Mutating a minibinder against a Spiroplasma DNA repair protein

The target is a DNA repair protein from Spiroplasma, possibly one domain of it: MKVIFHIDMNSFFASCHQVANPHLQGKPLVVANSSRRAVVTTANYEARQLGINSSMPLYKAKEICHHLEIVKQDFDLYVDFAQKLFDFNW

The starting minibinder is: SKERALRFFDASAIKALRRLLKLARENGIPSRDLLKAVFKAYADVEDEIADDDDVDEEEIREKLARSLVDQFRKNGFSKSFIRAFERAFEAQ

Backbone model:
């Protein structure tokens, strides 16, 4: 039995936040981990166009873009979306 | 809605996830708890390999299997479930 492969988690996590809060659509957005020394886990297209990338310290991303939209990883949100999106029959 | 899911998860990933959820259900693990552990495990591997363009597929597969087991242990999943998962992983 194969282990799970080829999941675009960065795109999926960012999309969950933008669907849940449409105000975030079309704006530079990063998802950051919830640790005390947060780093960017995902940067959307608009943020990448400004030179913001994964693994960048969050404080550095804020220096590049003062209007940067920042959301923290929210795995309960991602699970809610997966359950709805896949219509899993458990 | 399957067509929208395939934007992020290919058909192979969906099948594998269903099998893992079935195994979890057979071992008394709520589907929500399993999905959360899986997403955290994937996020951890993505962070680990973010700056390494030369990581091959086999290395990623092994990192992911280790990360999944770590998450299963952290969340208190039964040893019987973890052993069953490890056997399924090794049999491919």
């Amino acid at each position: 039995m194969k282990v799970i492969f080829h999941i675009d988690m960065n795109s999926f996590f960012a999309s969950c936040h933008q669907v849940a809060n449409p105000h975030l659509q079309g704006k530079p957005l990063v998802v950051a981990n919830s640790s005390r020394r947060a780093v960017v886990t995902t940067a959307n297209y608009e943020a990448r166009q400004l030179g913001i990338n994964s693994s960048m310290p969050l404080y550095k991303a804020k220096e590049i873009c003062h209007h940067l939209e920042i959301v923290k990883q929210d795995f309960d949100l991602y699970v809610d979306f997966a359950q709805k999106l896949f219509d899993f029959n458990w | 809605s399957k067509e929208r899911a395939l934007r992020f998860f290919d058909a192979s990933a969906i099948k594998a996830l269903r099998r893992l959820l079935k195994l979890a259900r057979e071992n008394g693990i709520p589907s929500r708890d399993l999905l959360k552990a899986v997403f955290k495990a994937y996020a951890d591997v993505e962070d680990e390999i973010a700056d390494d363009d030369d990581v091959d597929e086999e290395e990623i597969r092994e990192k992911l299997a280790r990360s999944l087991v770590d998450q299963f242990r952290k969340n208190g999943f039964s040893k019987s479930f973890i052993r069953a998962f490890e056997r399924a992983f090794e049999a491919q």

Every structure and binding effect described here is computed, and none is measured.

What does p.Ala43Glu in the binder do to binding? It is predicted to impair it severely, so the starting design remains the running best. Ala43, in helix 3, rests against target Phe75, while the variant cannot be placed reliably on the target. A longer, charged side chain probably fits poorly against that aromatic ring.

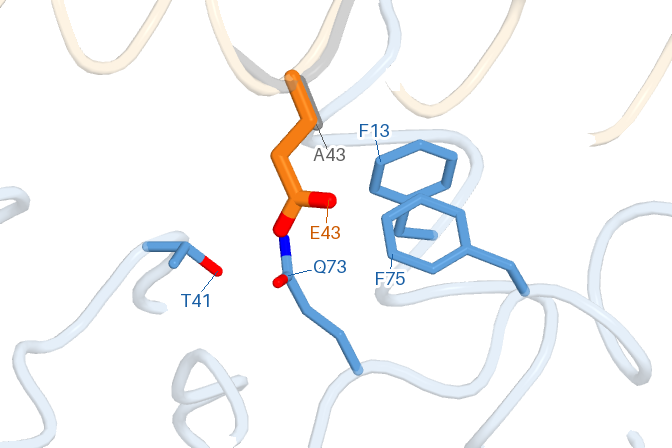
The p.Ala43Glu variant on the earlier pose, with the old side chain gray, the new one orange, and target Phe13, Thr41, Gln73 and Phe75 blue. In every panel, a dashed line is a polar contact in that particular model; some don't hold up in repeat predictions, and the text doesn't count them.

Which way does binding move with p.Ser1Ile and p.Ser31Tyr? Downward, by prediction, and the pair is dropped. In helix 3, Tyr31 keeps serine's contact with target Trp90 and adds target Phe88 and Gln83, hydrogen bonding to the latter's backbone. At the binder's N-terminus, however, Ile1 loses serine's hydrogen bond to the backbone of target Leu85. That loss may outweigh the gains.

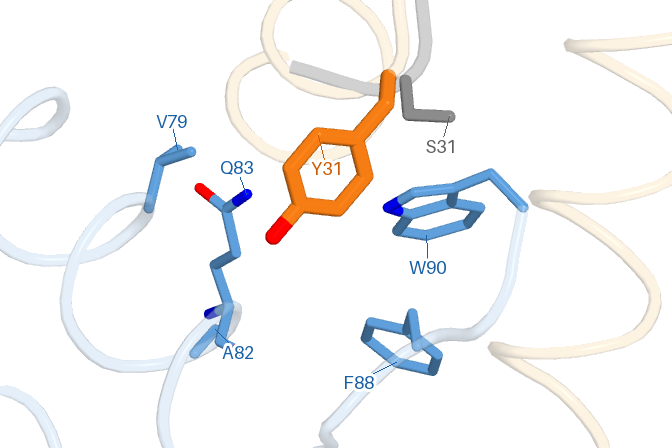
The p.Ser31Tyr site with target Gln83, Phe88 and Trp90.

Is binding preserved with p.Lys40Val? Yes, predicted binding is essentially preserved, and the running best stands. Lysine and valine at this helix 3 position both lie against target Phe75, which suggests that the contact relies on side-chain carbons more than on charge.

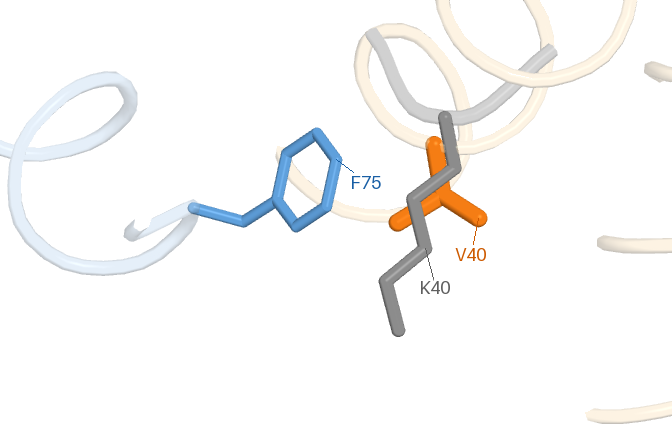
The p.Lys40Val site beside target Phe75.

Would p.Asp51Glu with p.Glu90Ala disrupt binding? No, modelled binding looks undisturbed, and neither is adopted. Both sit in binder loops. Position 51 gives up a glancing contact with target Ser55 and position 90 acquires one with target Lys2, so little seems to be at stake.

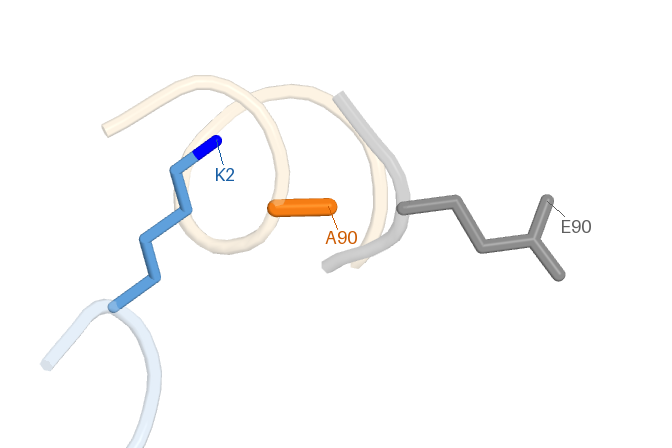
The p.Glu90Ala site near target Lys2.

How does p.Leu21Val affect binding? It leaves predicted binding about unchanged and is not kept. Leu21, in helix 2, touches target Phe88 and Trp90, whereas the shorter valine has no lasting partner. Those contacts may be dispensable, or offset by a new one between binder Leu64 and target Phe5.

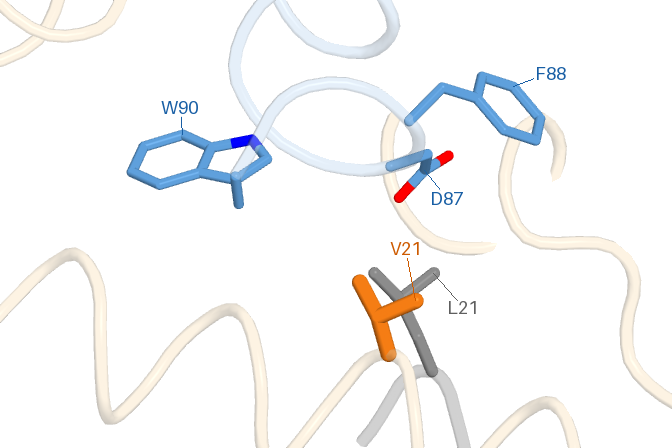
The p.Leu21Val site with target Asp87, Phe88 and Trp90.

In which direction do p.Ala13Val and p.Leu21Ile, both in helix 2, take binding? Neither way appreciably, as computed, so the running best holds. Val13 settles against target Ile7 and Phe12, where alanine only grazed the surface, and position 21 trades target Phe88 and Trp90 for Phe86. The binder shifts, and its Phe8 leaves target Ser11 and Phe12, so gains and losses may cancel.

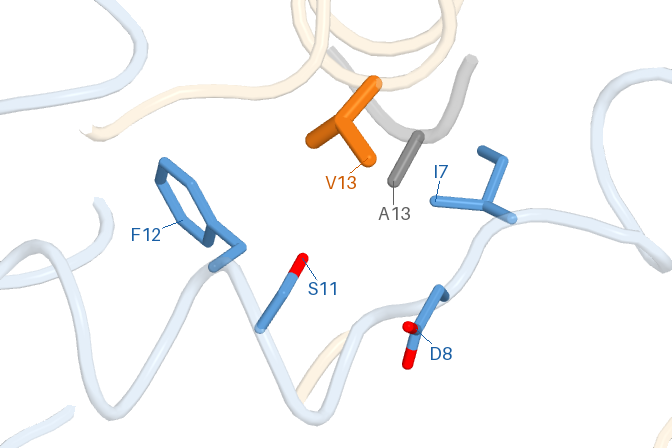
The p.Ala13Val site with target Ile7 and Phe12, the old binder overlaid on the new pose.

Does binding survive p.Asp10Ser with p.Lys36Glu? No, it is predicted to fall sharply, with no dependable bound arrangement, and both are discarded. Binder Asp10, in a loop, only brushes target His6, but Lys36 in helix 3 forms a salt bridge with target Asp76. Placing an acid opposite that aspartate is the likelier cause, although this step does not separate the two mutations.

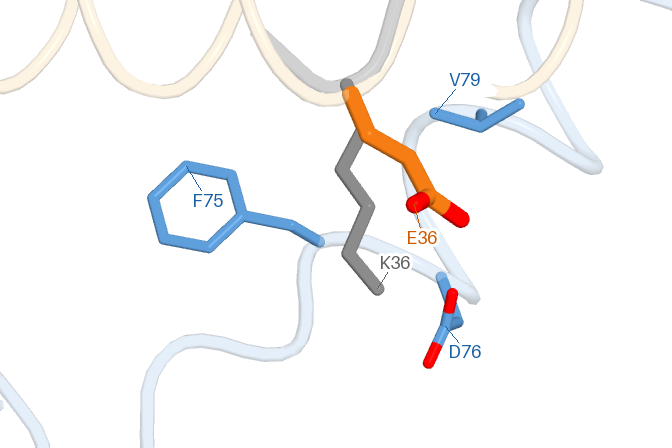
The p.Lys36Glu variant on the earlier pose, with target Phe75, Asp76 and Val79.

Would p.Leu35Tyr with p.Leu64Ser disrupt binding? No, the pair enhances predicted binding and becomes the running best. Leu35, in helix 3, touches target Val79 and Trp90. In a shifted pose, tyrosine spreads across target Val79, Ala82, Gln83 and Phe86 and hydrogen bonds to Asp87, plausibly a good match between a polar-tipped ring and a greasy patch with an acidic edge. Binder position 64, in helix 4, only skims the target before and after, but it may share the credit.

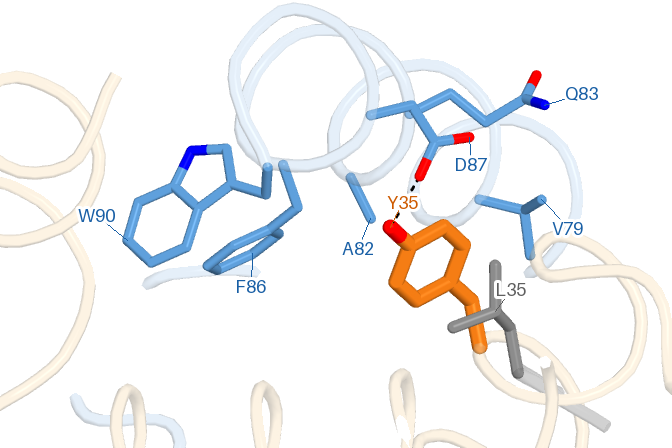
The p.Leu35Tyr site with target Val79, Ala82, Gln83, Phe86, Asp87 and Trp90.

What do p.Ala13His and p.Arg18Val do to this new running best? They greatly impair modelled binding and are set aside. In helix 2, Ala13 now sits against target Ile7 and Arg18 against target Trp90, but the variant finds no convincing placement. Histidine may crowd its site, or valine may lack the reach of arginine.

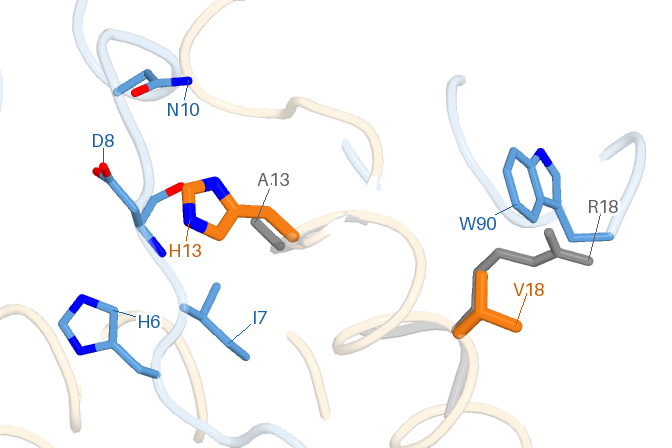
The p.Ala13His and p.Arg18Val variant on the earlier pose, with target Ile7 and Trp90.

Where does binding go with p.Arg18Leu and p.Phe85Tyr? Steeply downward in the prediction, so neither stays. Binder position 18 moves from target Trp90 to Phe86, while binder position 85, in helix 5, largely loses its packing against target Phe5. The added hydroxyl may suit that nonpolar contact poorly. Binder Phe8 also parts from target Phe12 and Leu85, so the changes extend beyond the mutated sites.

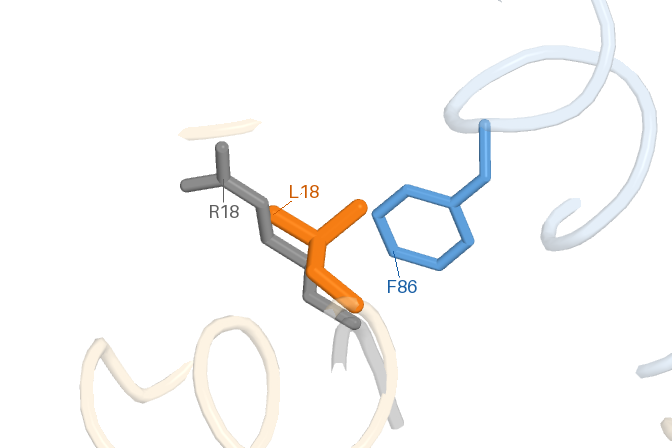
The p.Arg18Leu site with target Phe86, the old binder overlaid on the new pose.

Is binding preserved when p.Arg18Leu comes with p.Ser1Tyr instead? No, computed binding is reduced, and the running best is unchanged. Tyr1 loses the backbone hydrogen bond to target Leu85, and Leu18 gives up target Trp90 for a faint touch on Phe86. Both replacements of binder Ser1 so far accompany a decline, though neither is tested alone.

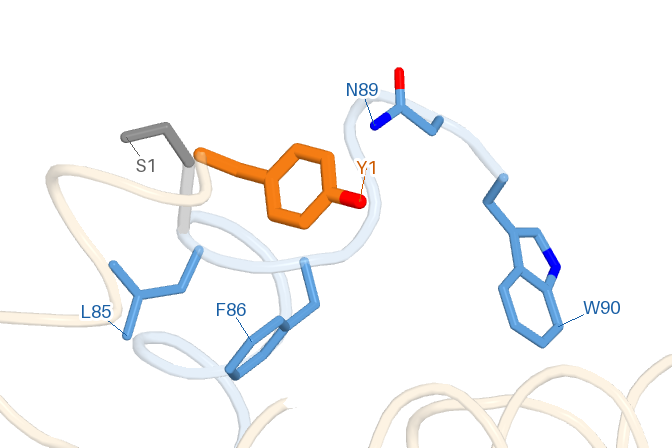
The p.Ser1Tyr site with target Leu85 and Phe86.

Would p.Ala5Leu with p.Phe39Tyr disrupt binding? Yes, severe disruption is predicted, no trustworthy pose emerges, and the pair is rejected. Ala5, in helix 1, meets target Phe86. Phe39, in helix 3, fills a pocket of target Met9, Phe12, Phe13, Phe75, Tyr78, Val79 and Ala82. Burying a hydroxyl there could be costly, as could the extra bulk at position 5.

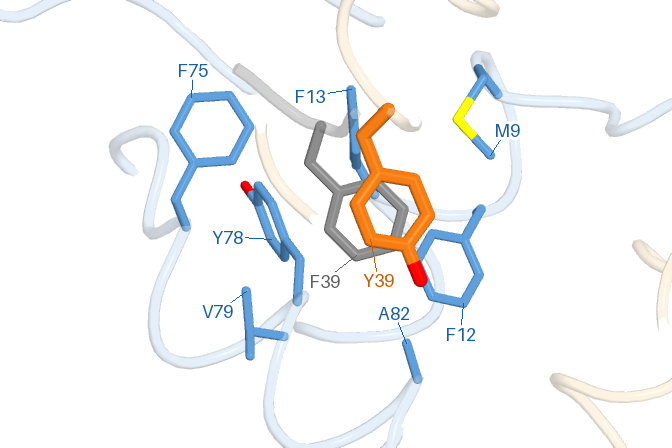
The p.Phe39Tyr site among target Met9, Phe12, Phe13, Phe75 and Tyr78.

What is the effect of p.Ala16Val with p.Phe39Val? Predicted binding is badly impaired, again without a reliable pose, and neither is retained. Valine would probably leave much of the pocket around binder Phe39 empty. However, Ala16 in helix 2 lies against target Ile7, and a branched side chain there could also interfere.

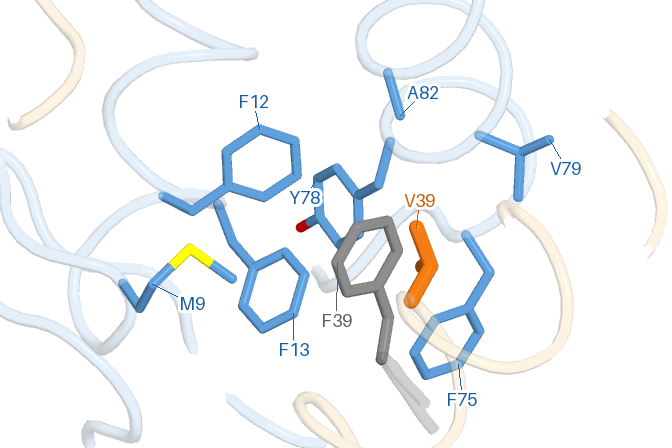
The p.Phe39Val site among target Phe12, Phe13, Phe75, Val79 and Ala82.

Which way does p.Arg18Tyr alone send binding? Far downward, as modelled, so arginine stays at this step. Tyrosine contacts target Phe86 in place of Trp90, and the pose shifts. Binder Ala5 loses target Phe86, and binder Phe8 loses target Phe12 and Leu85. The same losses accompany p.Arg18Leu with p.Phe85Tyr, suggesting that the cost comes from unseating helix 1.

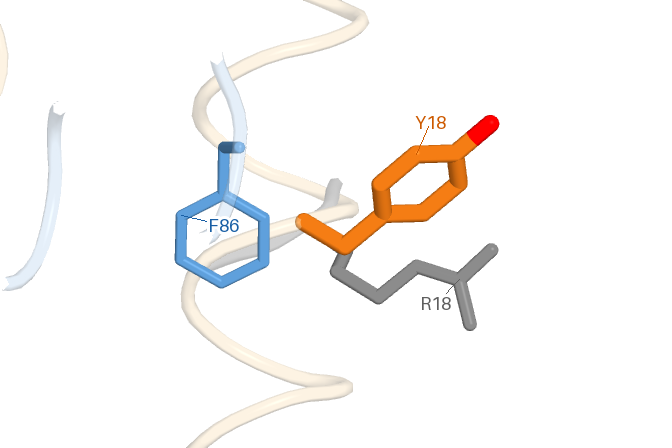
The p.Arg18Tyr site with target Phe86, the old binder overlaid on the new pose.

Does binding hold up with p.Tyr35Trp? No, it is predicted to weaken, and tyrosine remains. Tryptophan still covers target Val79, Ala82 and Phe86, but loses target Gln83 and the hydrogen bond to Asp87. This single mutation suggests that tyrosine's shape and hydroxyl matter more than sheer aromatic area.

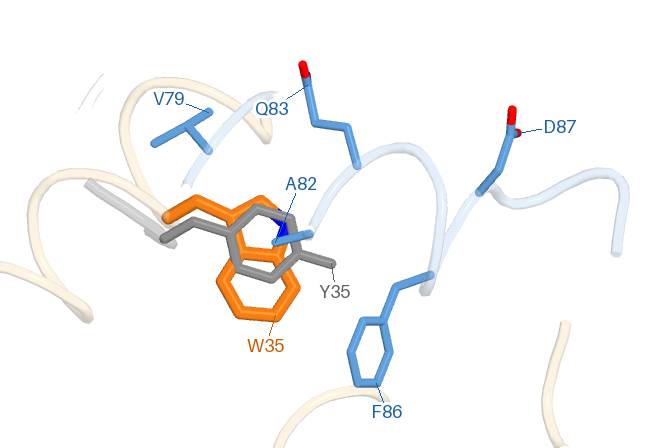
The p.Tyr35Trp site with target Val79, Ala82, Gln83, Phe86 and Asp87.

Would p.Phe8Tyr with p.Lys36Arg disrupt binding? No, computed binding improves, and both enter the running best. In helix 1, Tyr8 keeps target Phe12, Ser15 and Leu85 and also reaches Phe81. Arg36, like lysine, pairs with target Asp76 and leans on Val79. Both mutations preserve the existing chemistry, and the gain could come from wider ring packing, a better-placed positive charge, or both.

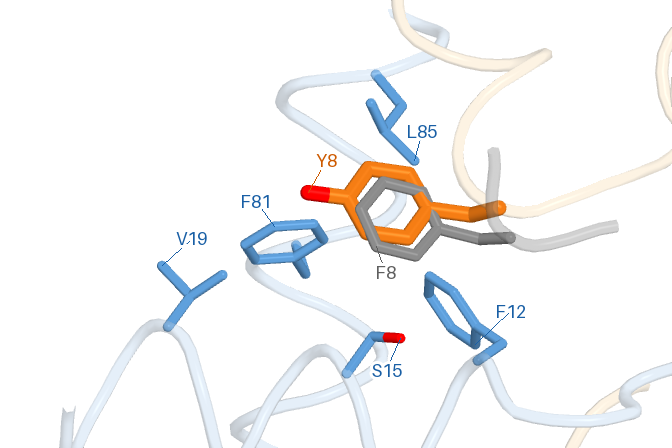
The p.Phe8Tyr site with target Phe12, Ser15, Phe81 and Leu85.

What does p.Arg18Tyr do on this background? It enhances predicted binding and is carried forward. Here Arg18 has no stable partner, whereas tyrosine lies against both target Phe86 and Trp90, and binder Asp47 gains a hydrogen bond to target Ser35. The earlier helix 1 losses do not recur. Since the backgrounds differ only by p.Phe8Tyr and p.Lys36Arg, one or both apparently let the binder accommodate the ring.

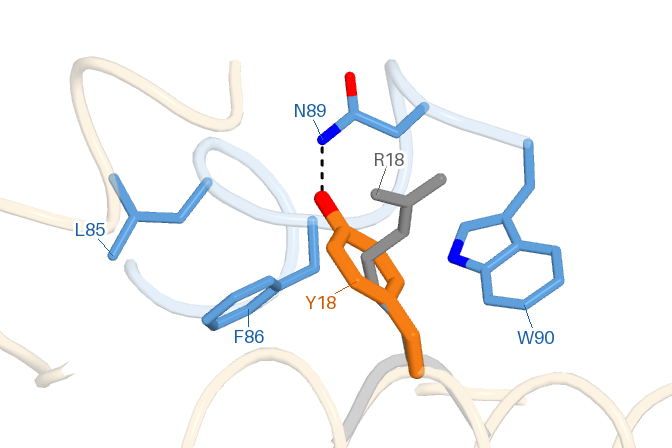
The p.Arg18Tyr site with target Leu85, Phe86, Asn89 and Trp90.

In which direction does binding change with p.Arg4Trp and p.Leu21Phe? Sharply downward, by prediction, and the pair is dropped. Trp4, in helix 1, turns a slight contact with target Leu85 into a fuller one, and Phe21 swaps target Trp90 for Phe86. Meanwhile binder Ser1 and Tyr8 lose their backbone hydrogen bonds to target Leu85 and Asn10, respectively, and binder Ala5 leaves target Phe86. Either bulky ring may be displacing helix 1.

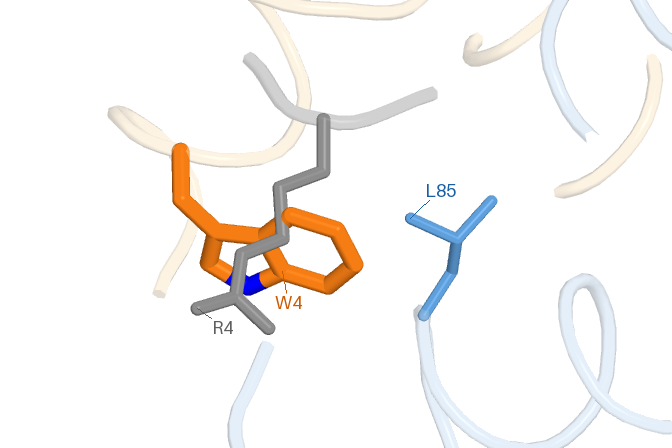
The p.Arg4Trp site with target Leu85, the old binder overlaid on the new pose.

Is binding preserved with p.Arg36Ala? No, it is predicted to be greatly reduced, with no credible placement, so arginine stays. Alanine cannot form the salt bridge to target Asp76 and offers little to target Val79. This isolated mutation supports the need for a long, positive side chain, consistent with the earlier glutamate result.

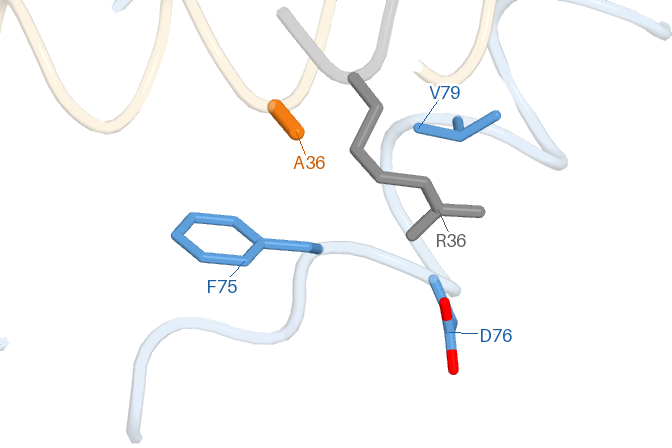
The p.Arg36Ala site with target Phe75, Asp76 and Val79.

The best design overall carries p.Phe8Tyr, p.Arg18Tyr, p.Leu35Tyr, p.Lys36Arg and p.Leu64Ser. It is predicted to bind far better than the starting design, with a confidently modelled interface.

Its sequence is: SKERALRYFDASAIKALYRLLKLARENGIPSRDLYRAVFKAYADVEDEIADDDDVDEEEIREKSARSLVDQFRKNGFSKSFIRAFERAFEAQ

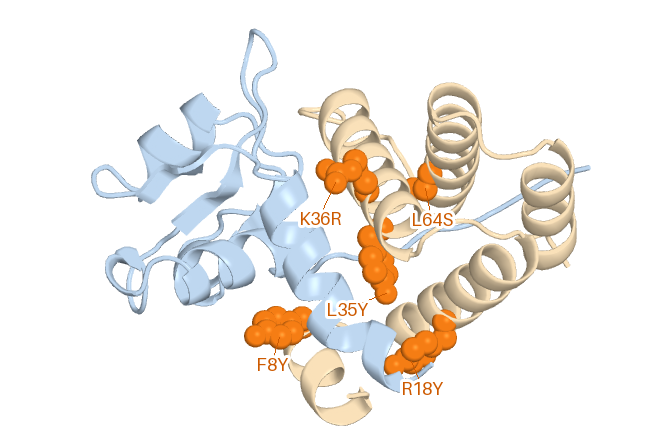
The final complex, with the target pale blue, the binder pale orange, and side chains that differ from the start as orange spheres.

What, then, does this target want from a binder? The predictions favor a helix 3 with a small Ala43 against target Phe75, Phe39 in the hydrophobic pocket, Tyr35 reaching target Asp87, and a long, positive residue at 36 facing target Asp76. Single mutations support the choices at 35, 36 and 43, while the case for Phe39 rests on its contacts and on paired mutations.

They also favor keeping the binder's N-terminal region seated, with Ser1 at target Leu85, Ala5 at target Phe86 and an aromatic residue at 8 beside target Phe12. Binder Tyr18 helps when it spans target Phe86 and Trp90, which is seen only with binder Tyr8 and Arg36 present. Binder helices 4 and 5 also lie along target Met1 to His6 in the final model, though few steps probe them.

Binder positions 21, 40, 51 and 90 tolerate some change in the starting design. The predictions disfavor an acid at 43, loss of the long, positive side chain at 36 and tryptophan at 35, and, less certainly, replacing Phe39 or adding bulk that gains a local contact while pulling helix 1 from its partners.